The target is a bacterial YbjN domain-containing protein.

Target sequence: MEHPPATPEQLDVAEALLVGWLEREQVDNPAVASVERDTTHDRRWYVRLRGEEREFFSALFTLGQRTLSFDSYYLPAPLENHGQFYAHLLRRNRTMYGGSFNIGPEDAIYITGQHPVHTLTEVDLDRMLGSLYAWVEQSFRTALRLGFGSHFTPPPAPDASA

Starting nanobody, numbered sequentially along its chain: QVQLVESGGGLVQAGGSLRLSCAASGSTFSGYAFGWYRQAPGKQRELVAAILNKYLLFYADSVKGRFTISRGNAKNTVYLQMNSLSVEDTAVYYCAASSVDRYLSVLYENLVEYWGQGTQVTVSS

In silico complex, binder last:
């Protein structure tokens, strides 16, 4: 039996947990470039991450009545090798806990995941963010090559003051 | 919160050259990928070129070898150098920008976050 939706008071408690954790992550986690509250939505935050393979990417955390979810744009729909590109992502999904690669708005690829609000702890928050980071960093180079590799053109010579 | 202003359009004879400029203001210039789109009368807007970073450039097949996209240092400006122009290049040219967080999104018209107002390029025969 599913738990009932969280009350406003229960959401306030979960929000305090999430906000406290985000504040510490922004200070203590070098992969977190910034955290911003989405003031146009109830209980929604943008977390910008800094990666090695993917210089920057963002996750939108939304605290709903039943789940805390994250939603992260990954890549647009591929331009080539569609079968190999999607198979690469589907094979990654098989070993992913609490999230998946999926097709979202405008056929772009997203990574989304969720966790029940009533059991949410800081350990879960650490796992959600750490997992998202790892999934992007481990998959990105291959996905980029498969879906877009023939479309790269060498850049012009760099300007020295660039 | 990025504002894009194109300039450098005009009338040019076939075989000639033009350089378009797109001045970007607002948020940090280095946090964005940029592209040039064009729209001829009665046609859909199409991607012409994009610069995602110093290693990743894109050109439409119709302009490869003739057009060059680049970024101006310290001036927050993106350029499109157009050589060997033909009548088929006549269009309104639009500057486009998308955050690097949305990787490659600038290559897709429906995913572009910010547009300029456009500059007319007319190539006479």
């Amino acid at each position: 039996m599913e738990h009932p939706p969280a009350t406003p008071e229960q959401l306030d408690v979960a929000e305090a947990l999430l906000v406290g954790w985000l504040e510490r992550e922004q200070v203590d986690n070098p992969a977190v470039a910034s955290v911003e509250r989405d003031t146009t939505h109830d209980r929604r935050w943008y977390v910008r991450l800094r990666g090695e393979e993917r210089e920057f990417f963002s996750a939108l955390f939304t605290l709903g009545q039943r789940t805390l979810s994250f939603d992260s744009y990954y890549l647009p729909a591929p331009l080539e090798n569609h079968g190999q590109f999607y198979a690469h992502l589907l094979r990654r999904n098989r070993t992913m806990y609490g999230g998946s690669f999926n097709i979202g708005p405008e056929d772009a690829i997203y990574i989304t995941g969720q966790h029940p609000v009533h059991t949410l702890t800081e350990v879960d928050l650490d796992r959600m963010l750490g997992s998202l980071y790892a999934w992007v960093e481990q998959s990105f180079r291959t996905a980029l090559r498969l879906g877009f590799g023939s479309h790269f053109t060498p850049p012009p010579a760099p300007d020295a003051s660039a | 919160q990025v504002q894009l202003v194109e300039s450098g359009g005009g009338l040019v004879q076939a075989g000639g050259s033009l350089r378009l400029s797109c001045a970007a203001s607002g948020s940090t210039f280095s946090g964005y990928a940029f592209g040039w789109y064009r729209q001829a009368p009665g046609k859909q807007r199409e991607l012409v070129a994009a610069i995602l970073n110093k290693y990743l450039l894109f050109y439409a097949d119709s302009v490869k070898g003739r057009f060059t996209i680049s970024r101006g240092n310290a001036k927050n400006t993106v350029y499109l150098q157009m050589n060997s122009l033909s009548v088929e290049d006549t269009a309104v040219y639009y500057c486009a920008a998308s955050s690097v967080d949305r990787y490659l999104s600038v290559l897709y018209e429906n995913l572009v976050e910010y547009w300029g107002q456009g500059t007319q390029v007319t190539v006479s025969s």

All structures and changes in binding described here are computed predictions, not measurements.

Q: What does G31D+V100K do to the starting nanobody?

A: The mutant is expected to be a stronger binder. In CDR1, Gly31 has no lasting contact, whereas Asp31 forms a salt bridge with target Arg48. In CDR3, Val100 rests against target Phe56, while Lys100 pairs with target Glu55. Matching these charges probably helps, though neither substitution is tested alone. This mutant becomes the template, the best design so far, on which further substitutions are made.

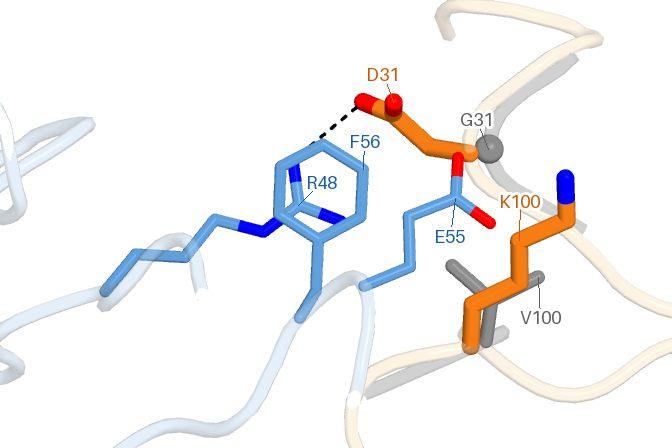
G31D+V100K near target Arg48, Glu55 and Phe56, with old side chains gray, new ones orange and target residues blue. Throughout, dashed lines are the polar contacts of just the one model drawn; some don't hold up in repeat predictions, and the text doesn't count them.

Q: How does K100A+Y108W compare with the template?

A: It ranks far worse and is dropped. Alanine cannot keep the salt bridge to target Glu55. Tryptophan enlarges binder Tyr108, which lies against target Pro76 and Leu79 and hydrogen-bonds to the Ala77 backbone. The mutant cannot be placed reliably on the target, so its contacts are unknown.

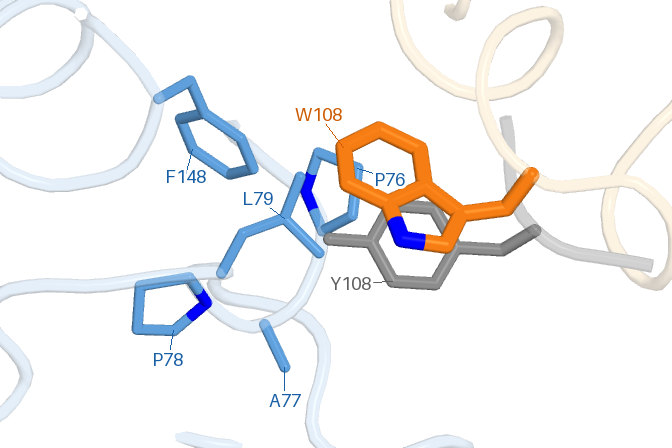
Y108W near target Pro76, Ala77 and Leu79.

Q: What about L57Y+L104F?

A: The pair is computed to be highly unfavorable, so the template stays. In CDR2, Leu57 bonds backbone to backbone with target Thr153 and touches the three prolines that follow; Tyr57 bonds to target His151 and leaves those prolines. Binder Phe104 keeps target Pro76 and Phe148 but loses Leu75, Leu144 and Phe152. The binder's Asp31 salt bridge also goes, suggesting that one or both rings disturb the wider fit.

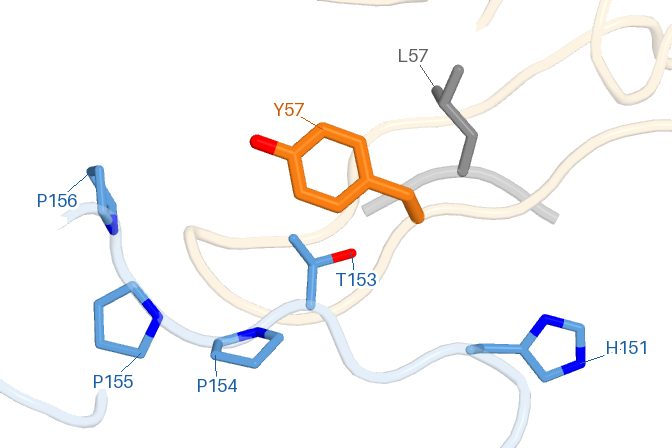
L57Y beside target His151, Thr153 and Pro154 to Pro156.

Q: How does D31L+Y55K fare?

A: A weaker binder is expected, and neither substitution is kept. Binder Leu31 touches target Phe56 but gives up the salt bridge to Arg48. Binder Tyr55 only grazes target Thr153 to Pro155, and Lys55 finds no lasting partner. The lost charge pair is a plausible cause, though position 55 may contribute.

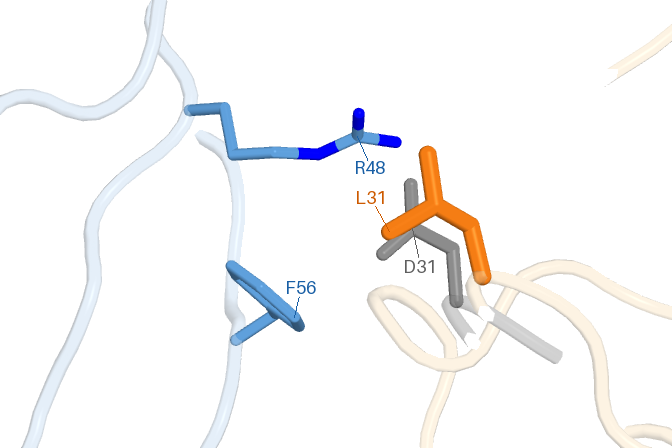
D31L with target Arg48 and Phe56.

Q: What is the effect of D101E?

A: It ranks worse, so the binder keeps Asp101. Both acids form a salt bridge with target Arg48 and a backbone hydrogen bond to Arg54, but glutamate loses the hydrogen bond to target Ser58. Its extra methylene probably carries the carboxylate out of position.

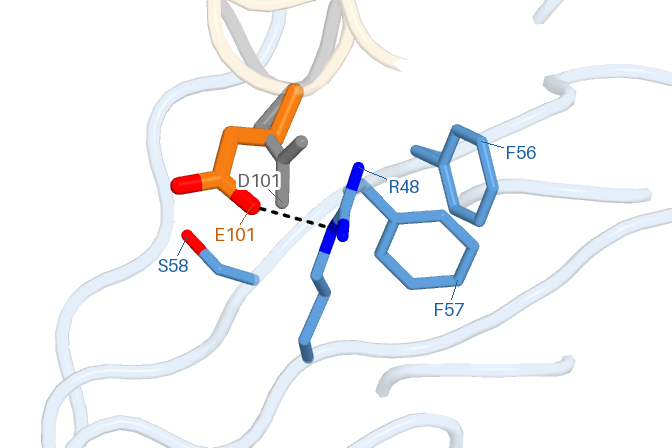
D101E among target Arg48, Phe56, Phe57 and Ser58.

Q: What happens with L52V?

A: This substitution is computed to be favorable and joins the template. Leu52, in CDR2, touches target Phe152, while the shorter valine makes no lasting contact. Binder Leu57 also loses target Pro156. These contacts do not explain the gain.

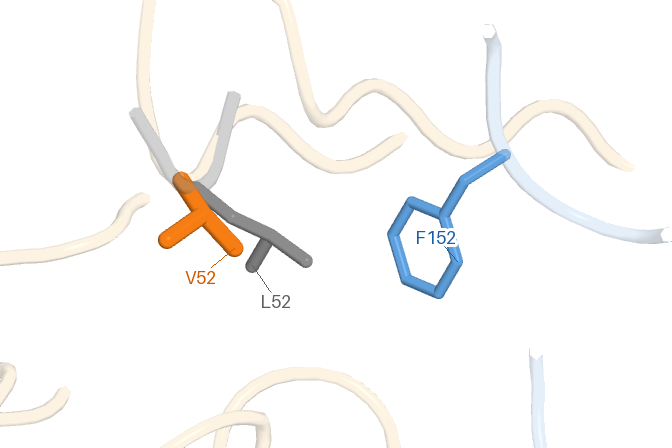
L52V near target Phe152.

Q: How does L104Y turn out?

A: The mutant is expected to be a much weaker binder and is set aside. Binder Tyr104 retains leucine's contacts with target Leu75, Pro76, Phe148 and Phe152, and adds Leu144. However, its neighbor Tyr103 loses target Arg54 and Leu75, along with a backbone hydrogen bond to Tyr73. The larger, more polar side chain may fit this hydrophobic patch only by displacing the loop.

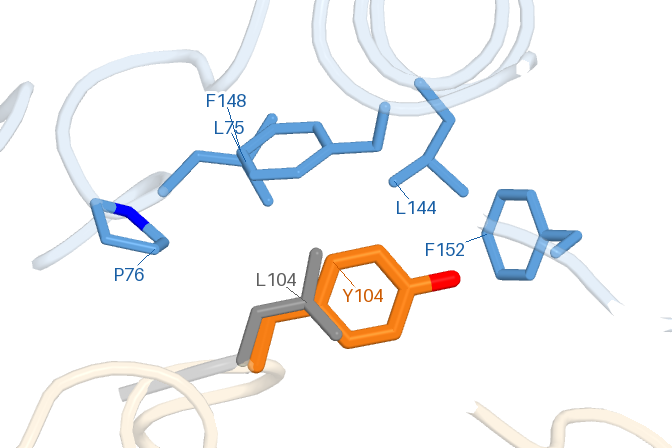
L104Y among target Leu75, Pro76, Leu144, Phe148 and Phe152.

Q: What does the combination D101E+L104Y give?

A: It ranks far worse, leaving the template unchanged. No dependable model of the complex emerges, so contacts cannot be compared. Each substitution is unfavorable alone, and nothing suggests that they compensate for each other.

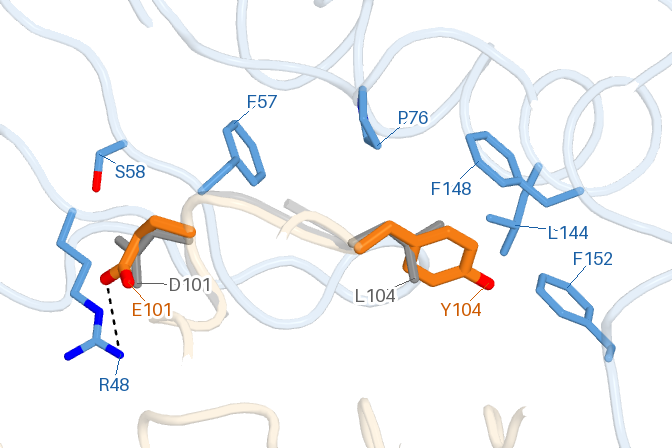
D101E+L104Y with target Arg48, Ser58, Pro76 and Phe148.

Q: And D101Q?

A: This is computed to be unfavorable and is not kept. Neutral Gln101 preserves the binder's backbone hydrogen bond to target Arg54 but loses the Arg48 salt bridge and the Ser58 hydrogen bond. Binder Asp31 loses its bridge to that arginine too. Together with D101E, this suggests that both charge and length matter here.

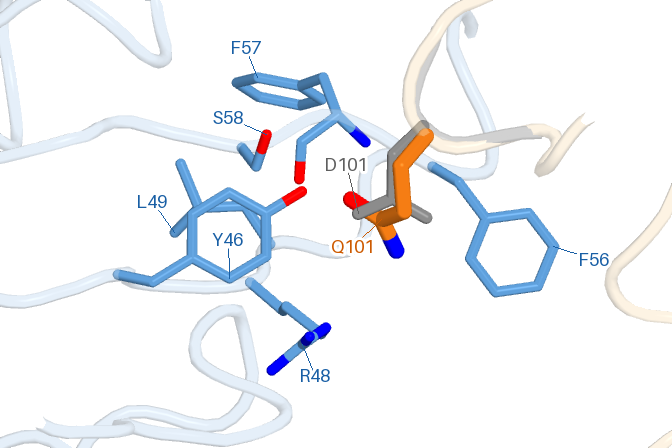
D101Q near target Arg48, Phe56, Phe57 and Ser58.

Q: Where does L111K rank?

A: It ranks worse than the template, which stays. Leu111, in CDR3, lies against target Glu106, and lysine turns that contact into a salt bridge. Meanwhile, binder Asn110 loses its hydrogen bond and packing with the same glutamate. The new charge pair apparently does not repay what it displaces.

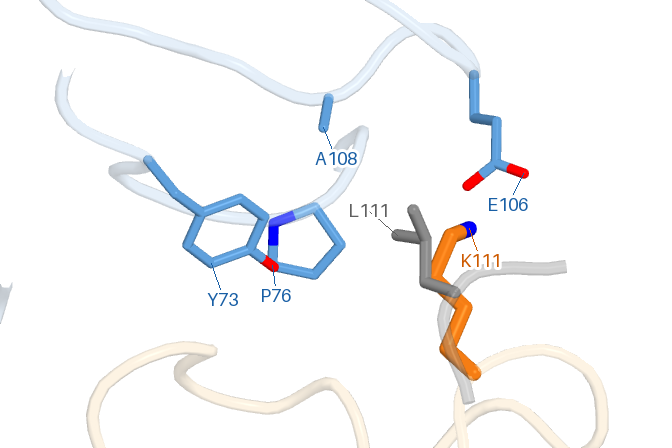
L111K with target Tyr73, Pro76, Glu106 and Ala108.

Q: What comes of F58Y+S105G?

A: The result is expected to be a weaker binder and is discarded. Either ring at binder position 58 touches target His151 and Phe152, and either residue at 105 just brushes target Tyr73. The contacts offer no explanation.

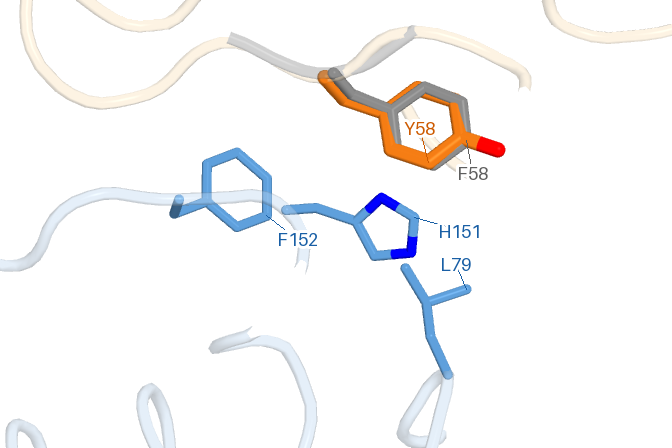
F58Y beside target Leu79, His151 and Phe152.

Q: How does Y103E+L107A fare?

A: It ranks better and becomes the template. Binder Tyr103 lies against target Arg54, Leu75, Phe140 and Leu144, with a backbone hydrogen bond to Tyr73; Glu103 merely skims Arg54 and Phe140. Binder Ala107 loses leucine's contact with target Phe152.

The nanobody also shifts. Its Lys54 now meets target Glu53 and hydrogen-bonds to the Glu52 backbone, and its Asp31 reaches target Phe56, while its Tyr108 and Asn110 lose hydrogen bonds. The gain may come from this new seating, but cannot be assigned to either substitution.

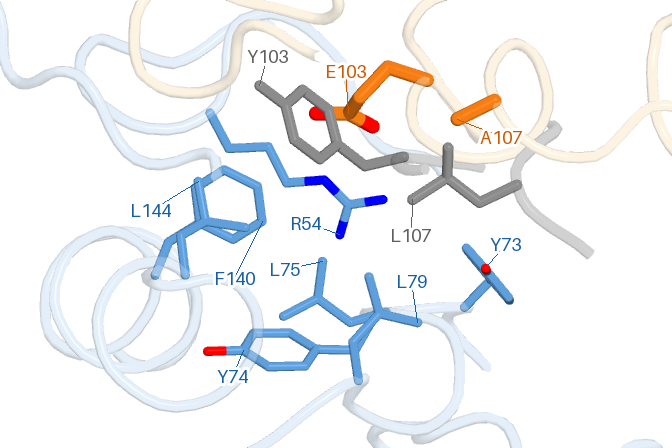
Y103E+L107A among target Arg54, Tyr73, Leu75, Phe140 and Leu144.

Q: What does D101S+Y108H do to this template?

A: The pair is computed to be unfavorable and is dropped. Binder Ser101 keeps the backbone hydrogen bond to target Arg54 but not the bond to Ser58, and target Arg48 loses its salt bridges to binder positions 31 and 101. Binder Tyr108 now only grazes the target, and His108 makes no lasting contact, so the missing aspartate seems the likelier cause.

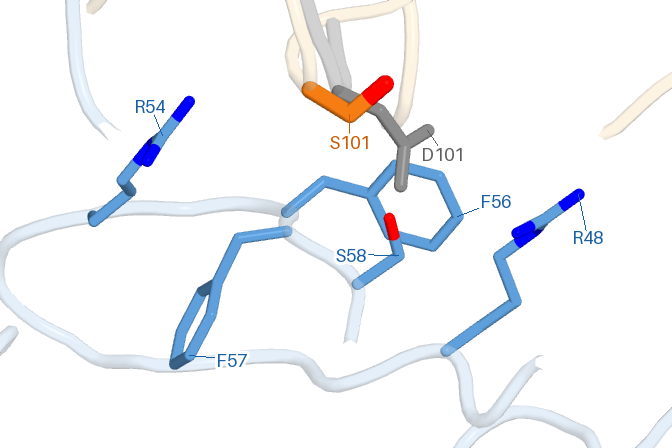
D101S near target Arg48, Arg54, Phe56 and Ser58.

Q: What about Y55I?

A: A much weaker binder is expected, so Tyr55 stays. In the shifted complex, this CDR2 tyrosine contacts target Glu53, Arg141, Leu144, Phe152 and Pro155, hydrogen-bonds to Glu53, and pairs backbones with Thr153. Isoleucine retains only Arg141 and Leu144, and binder Leu57 loses its backbone bond to target His151. The ring's reach and hydroxyl probably help anchor the loop.

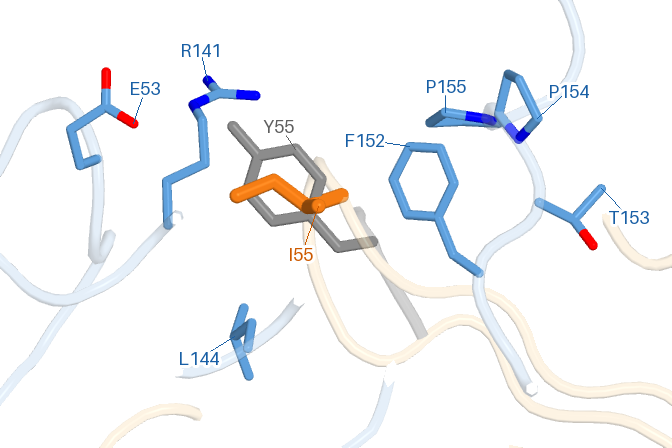
Y55I among target Glu53, Arg141, Leu144, Phe152 and Pro155.

Q: How does Y55R+F58S compare?

A: It ranks far worse and is not carried forward. Binder Arg55 forms a salt bridge with target Glu53 but sits near target Arg141, which probably repels it. Binder Ser58 touches target Phe152 in place of phenylalanine's partners, Leu79 and His151. The nanobody moves on the target, and losing either ring could contribute.

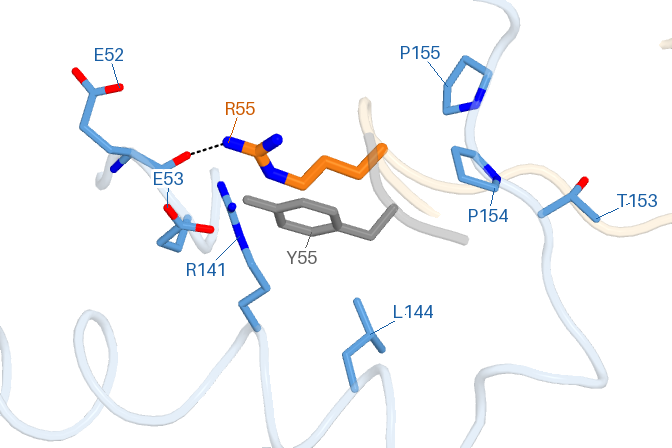
Y55R near target Glu53, Arg141 and Leu144.

Q: What is the effect of F58Y+K100L?

A: It is computed to be highly unfavorable, and the template stands. Binder Leu100 still lies against target Glu55 and Phe56 but cannot form a salt bridge. Binder Tyr58 trades target Leu79 and His151 for Phe152, and binder Asp31 switches from target Arg48 to Arg50. Losing the lysine's charge may matter, but F58Y also appears in another unfavorable pair, and neither is isolated.

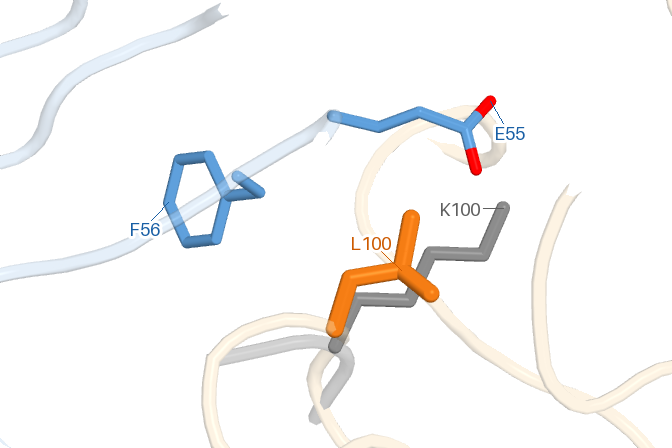
K100L beside target Glu55 and Phe56.

The best design overall carries G31D+L52V+V100K+Y103E+L107A. It ranks far better than the starting nanobody, and its interface is predicted with confidence.

Final sequence: QVQLVESGGGLVQAGGSLRLSCAASGSTFSDYAFGWYRQAPGKQRELVAAIVNKYLLFYADSVKGRFTISRGNAKNTVYLQMNSLSVEDTAVYYCAASSKDRELSVAYENLVEYWGQGTQVTVSS

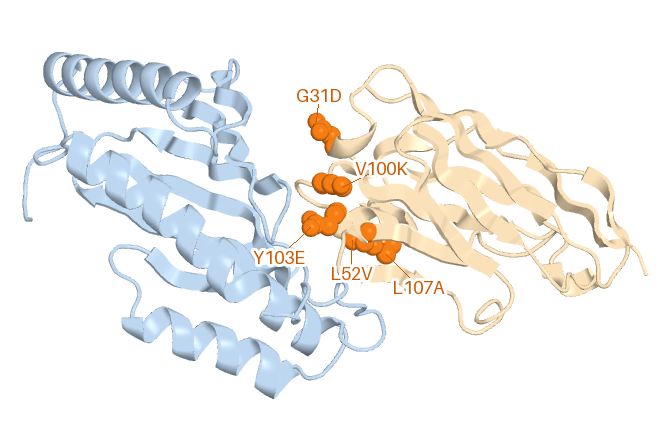
The whole final complex, with the target pale blue, the binder pale orange and side chains that differ from the start as orange spheres.

Against this target, the predictions favor matched charges: binder Asp31 and Asp101 at target Arg48, and binder Lys100 at target Glu55. The evidence is clearest for Asp101, whose short acidic side chain also reaches target Ser58.

They also favor aromatic and aliphatic side chains across the target's hydrophobic surface. Binder Tyr55 spans target Glu53, Leu144 and Phe152; binder Leu56 and Leu104 share target Phe148; and binder Phe58 meets target Leu79 and His151, while the binder's Leu57 backbone pairs with that histidine. In the binder, valine is preferred to leucine at 52, and Glu103 with Ala107 is favored as a pair.

The predictions argue against lengthening or neutralizing binder residue 101, placing an aromatic ring at 104, or replacing Tyr55. Less directly, they disfavor changing Phe58 or removing the charges at 31 and 100. New salt bridges that cost existing contacts, as with binder Lys111 or Arg55, are also best avoided.